Biochemist: The target is a bacterial thioredoxin: MSDIYPKSFETLLQTHDKPILVDFWAPWCGPCKMVAPELEKLAKDWKGKVSIIKVNTDEKQEIAGKYGISGIPTFILFKNGKEVHRISGAMRSEEFKIVFGSYL

The starting nanobody is: EVQLLESGGGEVQPGGSLRLSCAASGFIFGFASLSWYRQAPGKQREWVSTIDIDGDTKYAESVKGRFTISRDNAKNTLYLQMSSLRAEDTAVYYCAATLSDDFEIPNQPKESNTYWGQGTLVTVKP

Predicted structure:
């Protein structure tokens, strides 16, 4: 049996060599559902440039609390383990590129 | 969709060497703990080796000193260099990717934290 386990969210942020955009969401959140297709489109456009992941705030309340998530959806861009920008609210794929592009 | 595809299996003589590869797609490769498992005919699947996101490695006692696991995150590829092969190493070798439970990948349902390849057969001749 292996004794190596997957790393925590914080460790992944610290060790990843690309910018990470994190979507903090919940299943009951209507605007979160509306943004999901736009995020999938963005993930294709940003393949190899920006990594995109989602954190379910209902399931991961400690993570949500640590990053001060007070409304959803909230999107945070991380570089080298550090938050560089955040925005709340549903956006279209092209708006993500405008809002976050200068921080890449 | 997550895909793991092993290659490099084949027949070798005792004492020989093989290099297995596992090409991965559909997830963030650098976020995965990557493992090799093997299953000999009539036996349970057994763990062989794991390499973590930091490059830390662990090996089953039966393969220490003979097998080397490595990863190339730029190519999304996991490797297993096998040396000093023995008849007991004959098995189907599977790669596996395990992701943290802390997050999800867009457009990937969170049903399991571990994804498996289809396997590649290694046969060490008697």

Structural biologist: All structures and binding effects here are computational predictions, with no experimental measurements behind them.

Biochemist: Numbering each chain sequentially, what does F103P in the nanobody's CDR3 do?

Structural biologist: Predicted binding is weaker. F103 rests against the target's hydrophobic L12 and I53, whereas the proline variant has no reliable placement. Proline removes the aromatic ring and restricts the backbone, and either could matter.

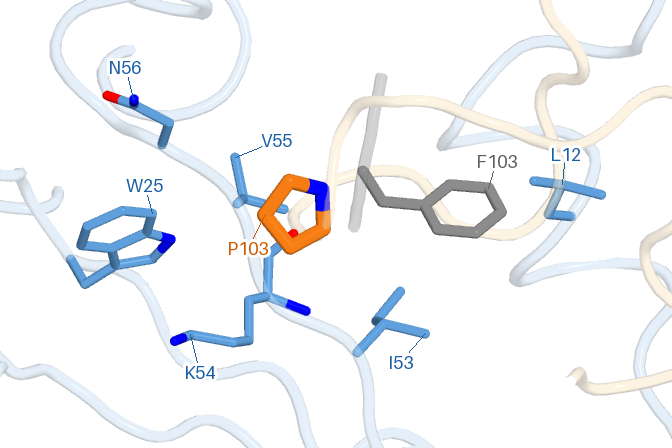
F103P overlaid on the earlier pose, with the old side chain gray, the new one orange and target residues, including L12 and I53, blue. Here and below, any dashes link polar atoms that lie close in one sampled model; the text counts only contacts that most of the models share.

Biochemist: And E104D, next door?

Structural biologist: Predicted affinity falls. E104 makes a backbone-to-backbone hydrogen bond with target K54 and sits near the like-charged target E59. Aspartate keeps the charge, yet the binding mode becomes uncertain, perhaps because it favors a different backbone shape.

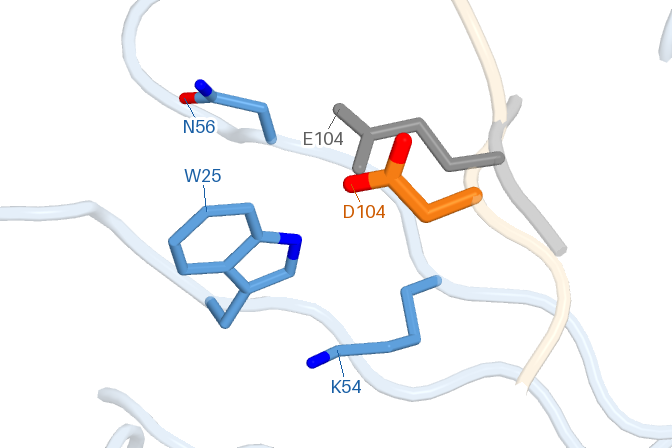
E104D with target W25, K54 and N56.

Biochemist: How does I105H fare in the same loop?

Structural biologist: It is a poorer predicted binder. I105 has no consistent target contact, and the variant cannot be placed confidently, so contacts don't explain this result.

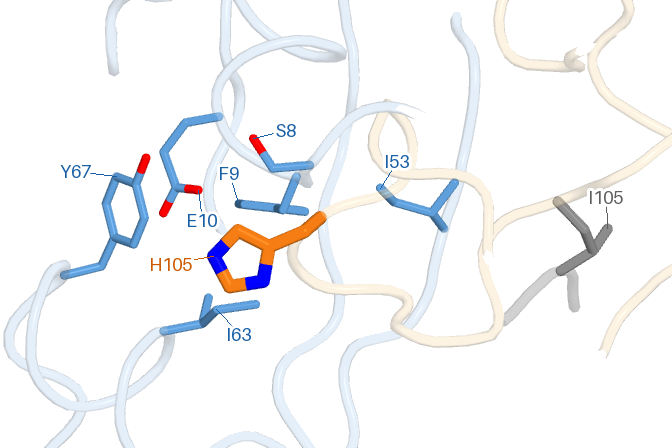
I105H overlaid on the earlier pose, with target residues including F9, I53 and I63.

Biochemist: What about F31N, in CDR1?

Structural biologist: That is a predicted loss. F31 nestles against target L12, H16, I20 and I53. Small, polar asparagine probably cannot cover this largely nonpolar patch, and no dependable complex emerges.

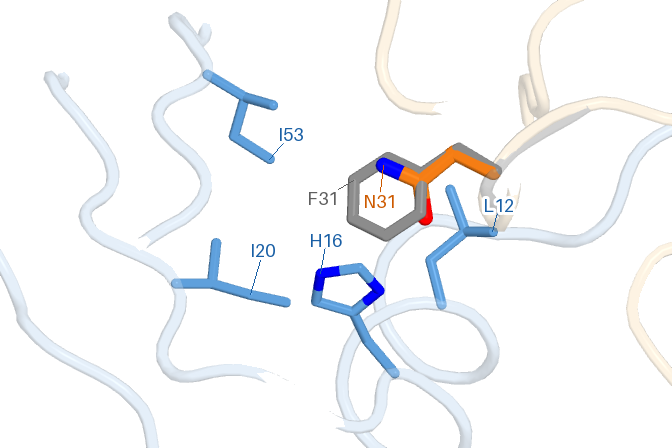
F31N overlaid on the earlier pose, with target L12, H16, I20 and I53.

Biochemist: Back in CDR3, what happens with S100D?

Structural biologist: It is inferior by the score. S100 only grazes target P6 and K7. Although that lysine might seem a partner for aspartate, the variant's position is unresolved. Another acid beside the binder's D101 and D102 may unsettle the loop.

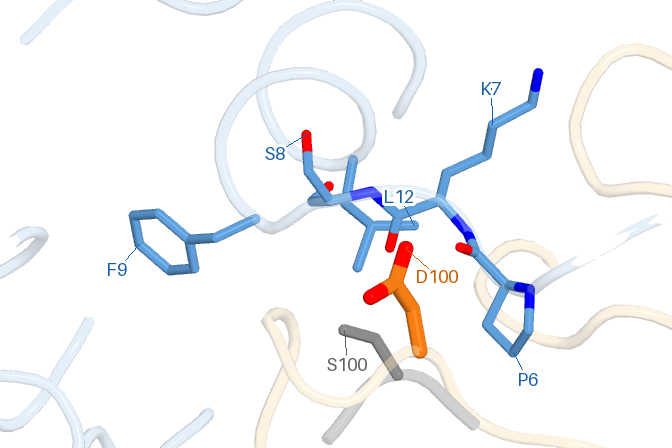
S100D overlaid on the earlier pose, with target residues including P6 and K7.

Biochemist: What does F103L do?

Structural biologist: Predicted affinity drops. Phenylalanine's packing against target L12 and I53 gives way to an uncertain arrangement. Leucine is also hydrophobic and lacks proline's constraint, which suggests that the ring's size or flatness matters.

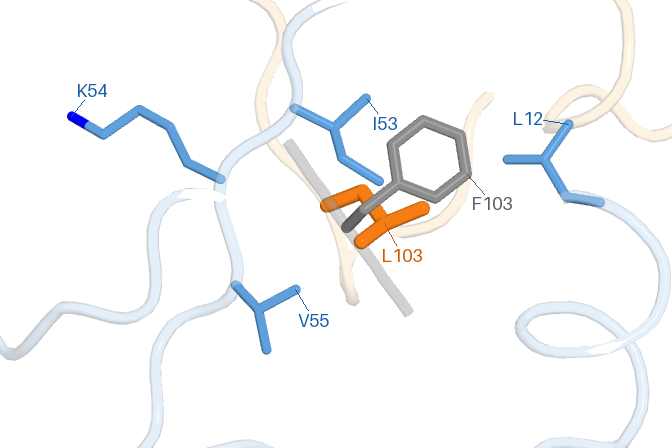
F103L with target L12, I53, K54 and V55.

Biochemist: And D54L, in CDR2?

Structural biologist: Binding is predicted to be weaker. The binder's D54 forms a salt bridge with target K7. Leucine cannot supply that charge pairing, which may be why the variant finds no convincing fit.

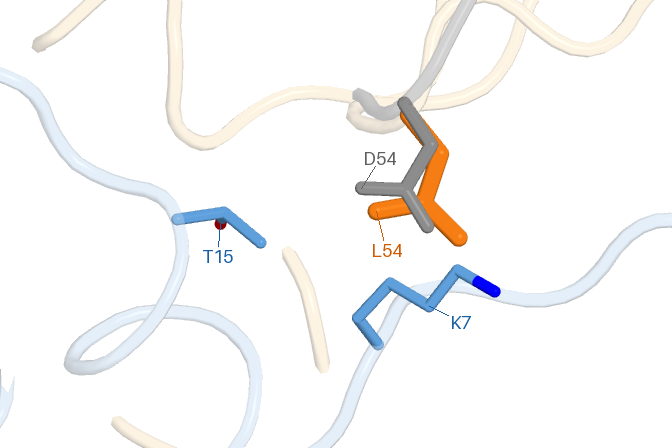
D54L overlaid on the earlier pose, with target K7 and T15.

Biochemist: How does F103N compare with the running best?

Structural biologist: It makes a poorer predicted binder, with no trustworthy pose. An amide seems a poor substitute for the ring against target L12 and I53. Proline, leucine and asparagine all lack that broad aromatic face.

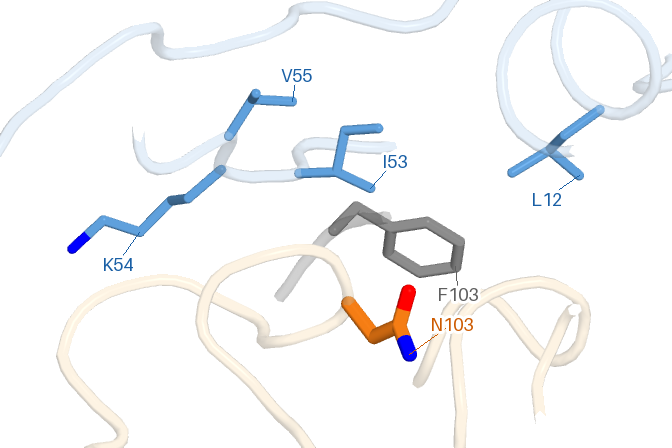
F103N with target L12, I53, K54 and V55.

Biochemist: What about its CDR3 neighbor, with D102E?

Structural biologist: Predicted affinity falls. D102 hydrogen-bonds to the backbone of target F9, lies against F9 and I63, and forms a salt bridge with K60. Glutamate preserves the charge but leaves the docking in doubt, so its extra length may fit poorly.

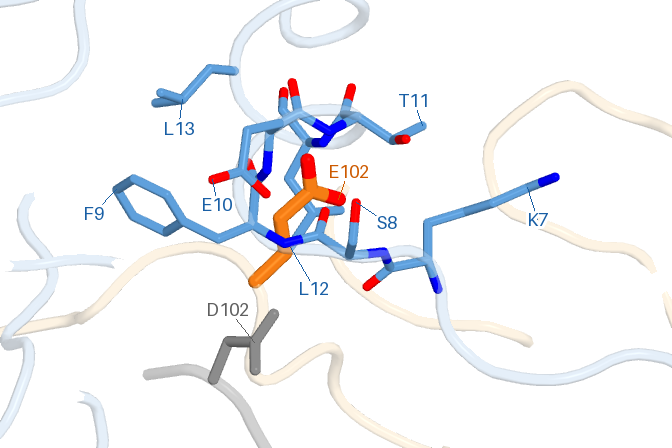
D102E overlaid on the earlier pose, with target K7 through L13.

Biochemist: And P106V, further along CDR3?

Structural biologist: The replacement brings a predicted loss. P106 sits against I52 and K54 on a target strand, while the valine variant has no clear placement. Proline's rigidity may hold the loop in a suitable shape.

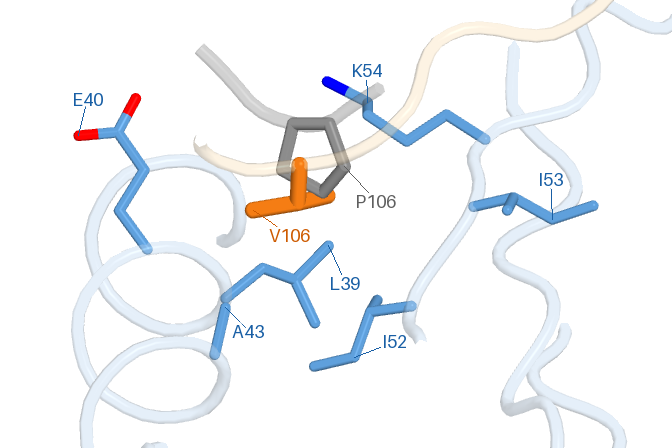
P106V with target residues including E40, I52 and K54.

Biochemist: What comes of D102F?

Structural biologist: Predicted binding weakens, and the geometry becomes unreliable. Target F9 and I63 are hydrophobic, but a phenyl ring may be too bulky here, and it cannot reproduce aspartate's salt bridge with target K60.

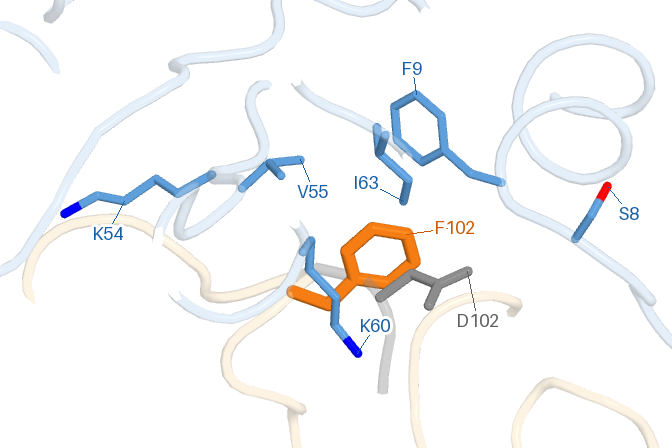
D102F with target residues including F9, K60 and I63.

Biochemist: How does T57M do, in CDR2?

Structural biologist: Predicted binding is stronger, and this variant becomes the running best. Neither threonine nor methionine touches the target consistently, so the contacts leave the gain unexplained.

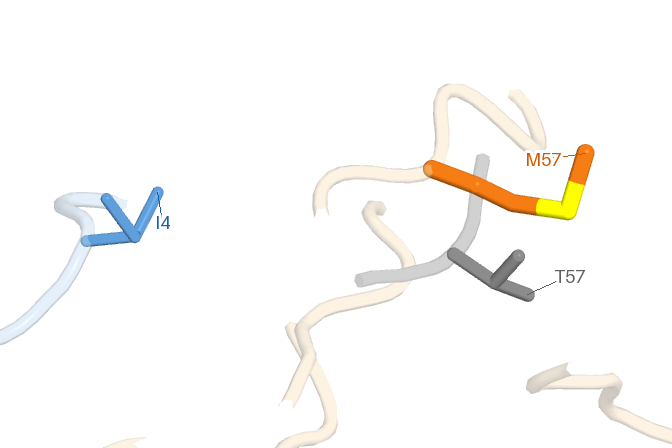
T57M with target I4.

Biochemist: With M57 in place, what does F31Q do?

Structural biologist: Predicted affinity falls sharply. In the running best, F31 covers target L12, H16 and I53; with glutamine, the complex is poorly defined. Both amides fare badly here, suggesting that this patch prefers a large nonpolar partner.

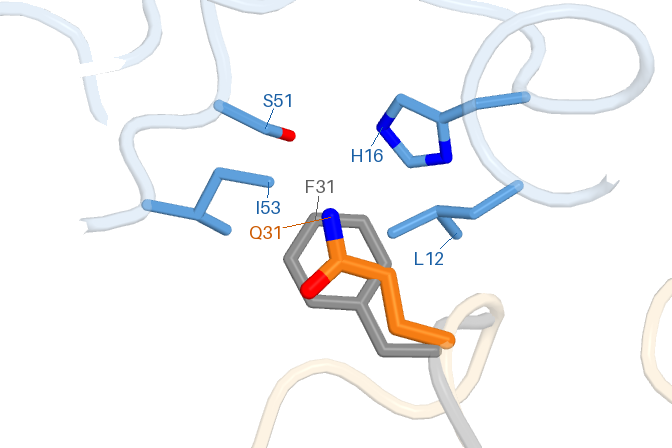
F31Q overlaid on the earlier pose, with target L12, H16, S51 and I53.

Biochemist: And G30S, beside it in CDR1?

Structural biologist: That gives a predicted gain, and S30 joins M57 in the running best. Glycine merely brushes target L12, whereas serine hydrogen-bonds to target H16. A small polar group at the edge of the hydrophobic patch plausibly helps secure CDR1.

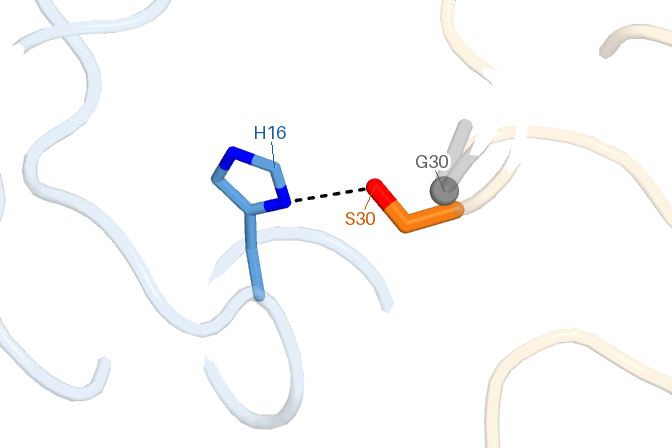
G30S with target H16.

Biochemist: What happens with D56N, in CDR2?

Structural biologist: It is a far poorer predicted binder. In the running best, the binder's D56 lies against target K7 and forms a salt bridge with it. Asparagine is similar in size but neutral, and the variant lacks a credible pose, which points to charge as the important feature.

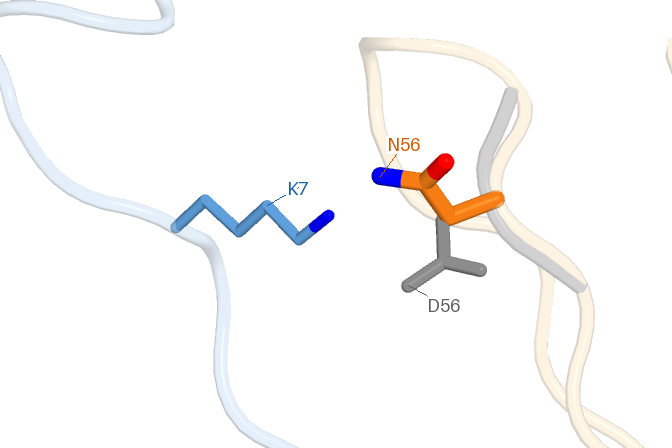
D56N overlaid on the earlier pose, with target K7.

Biochemist: What about D52W, in that same loop?

Structural biologist: Predicted affinity rises, so W52 is carried forward with S30 and M57. Beforehand, D52 rests against target K7 and hydrogen-bonds to its backbone. Tryptophan packs against both I4 and K7 of the target and hydrogen-bonds to the backbone of Y5 instead.

Elsewhere, binder I53 gains contact with target K7, while binder S33 loses its packing against target P6, and binder D102 loses its hydrogen bond to the target F9 backbone. The broad indole ring probably covers the target's N-terminal loop well enough to outweigh those losses.

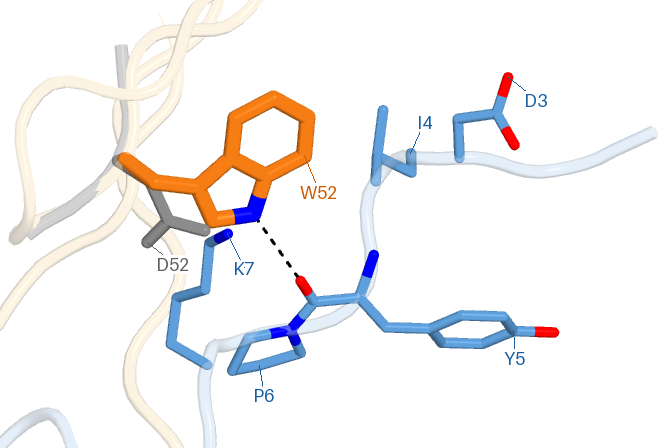
D52W with target D3 through K7.

Biochemist: And D102A on that background?

Structural biologist: Predicted binding is weaker, so D102 stays. Aspartate still contacts target F9 and I63 and pairs with K60, while alanine only skims those residues and target K54 and V55. Taken with glutamate and phenylalanine, this suggests that the position needs both negative charge and a short reach.

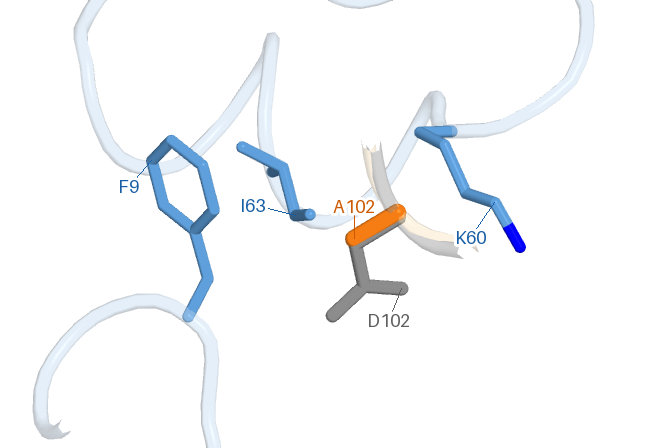
D102A with target F9, K60 and I63.

Biochemist: Which variant ranks highest overall?

Structural biologist: The one combining G30S, D52W and T57M. It is a far better predicted binder than the start, although confidence in its modelled interface is moderate.

Its sequence is: EVQLLESGGGEVQPGGSLRLSCAASGFIFSFASLSWYRQAPGKQREWVSTIWIDGDMKYAESVKGRFTISRDNAKNTLYLQMSSLRAEDTAVYYCAATLSDDFEIPNQPKESNTYWGQGTLVTVKP

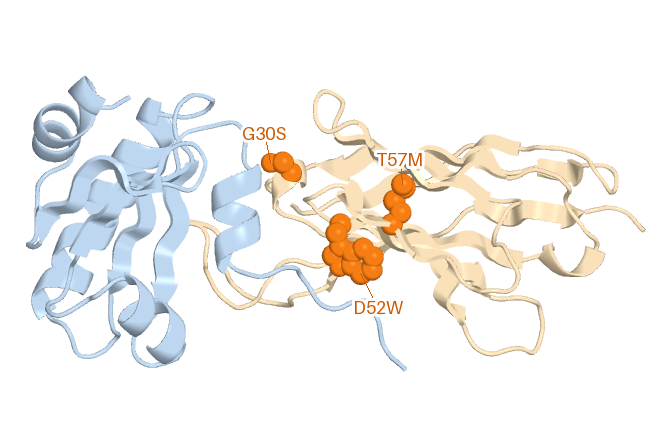
The whole final complex, with the target pale blue, the binder pale orange and the side chains of S30, W52 and M57 as orange spheres.

Biochemist: So what does this target want from a binder?

Structural biologist: The predictions favor aromatic rings at binder positions 31 and 103, covering target L12 and I53, with a small hydrogen-bonding serine at 30 to meet target H16. In CDR2, they favor tryptophan at 52 along target I4 to K7, and negative charges at 54 and 56 around that lysine. In CDR3, they favor a short acid at 102 for target K60, glutamate at 104 with its backbone bonded to target K54, and proline at 106 against the same strand. Binder M57 and I105 are also preferred over the alternatives tried, for reasons the contacts don't reveal.

They disfavor trading either phenylalanine for a smaller or polar residue, removing the charge at 54 or 56, and adding an acid at 100. Even conservative replacements such as D102E, F103L and E104D lower predicted affinity, so CDR3 appears to need the particular shape of its side chains as well as their chemistry.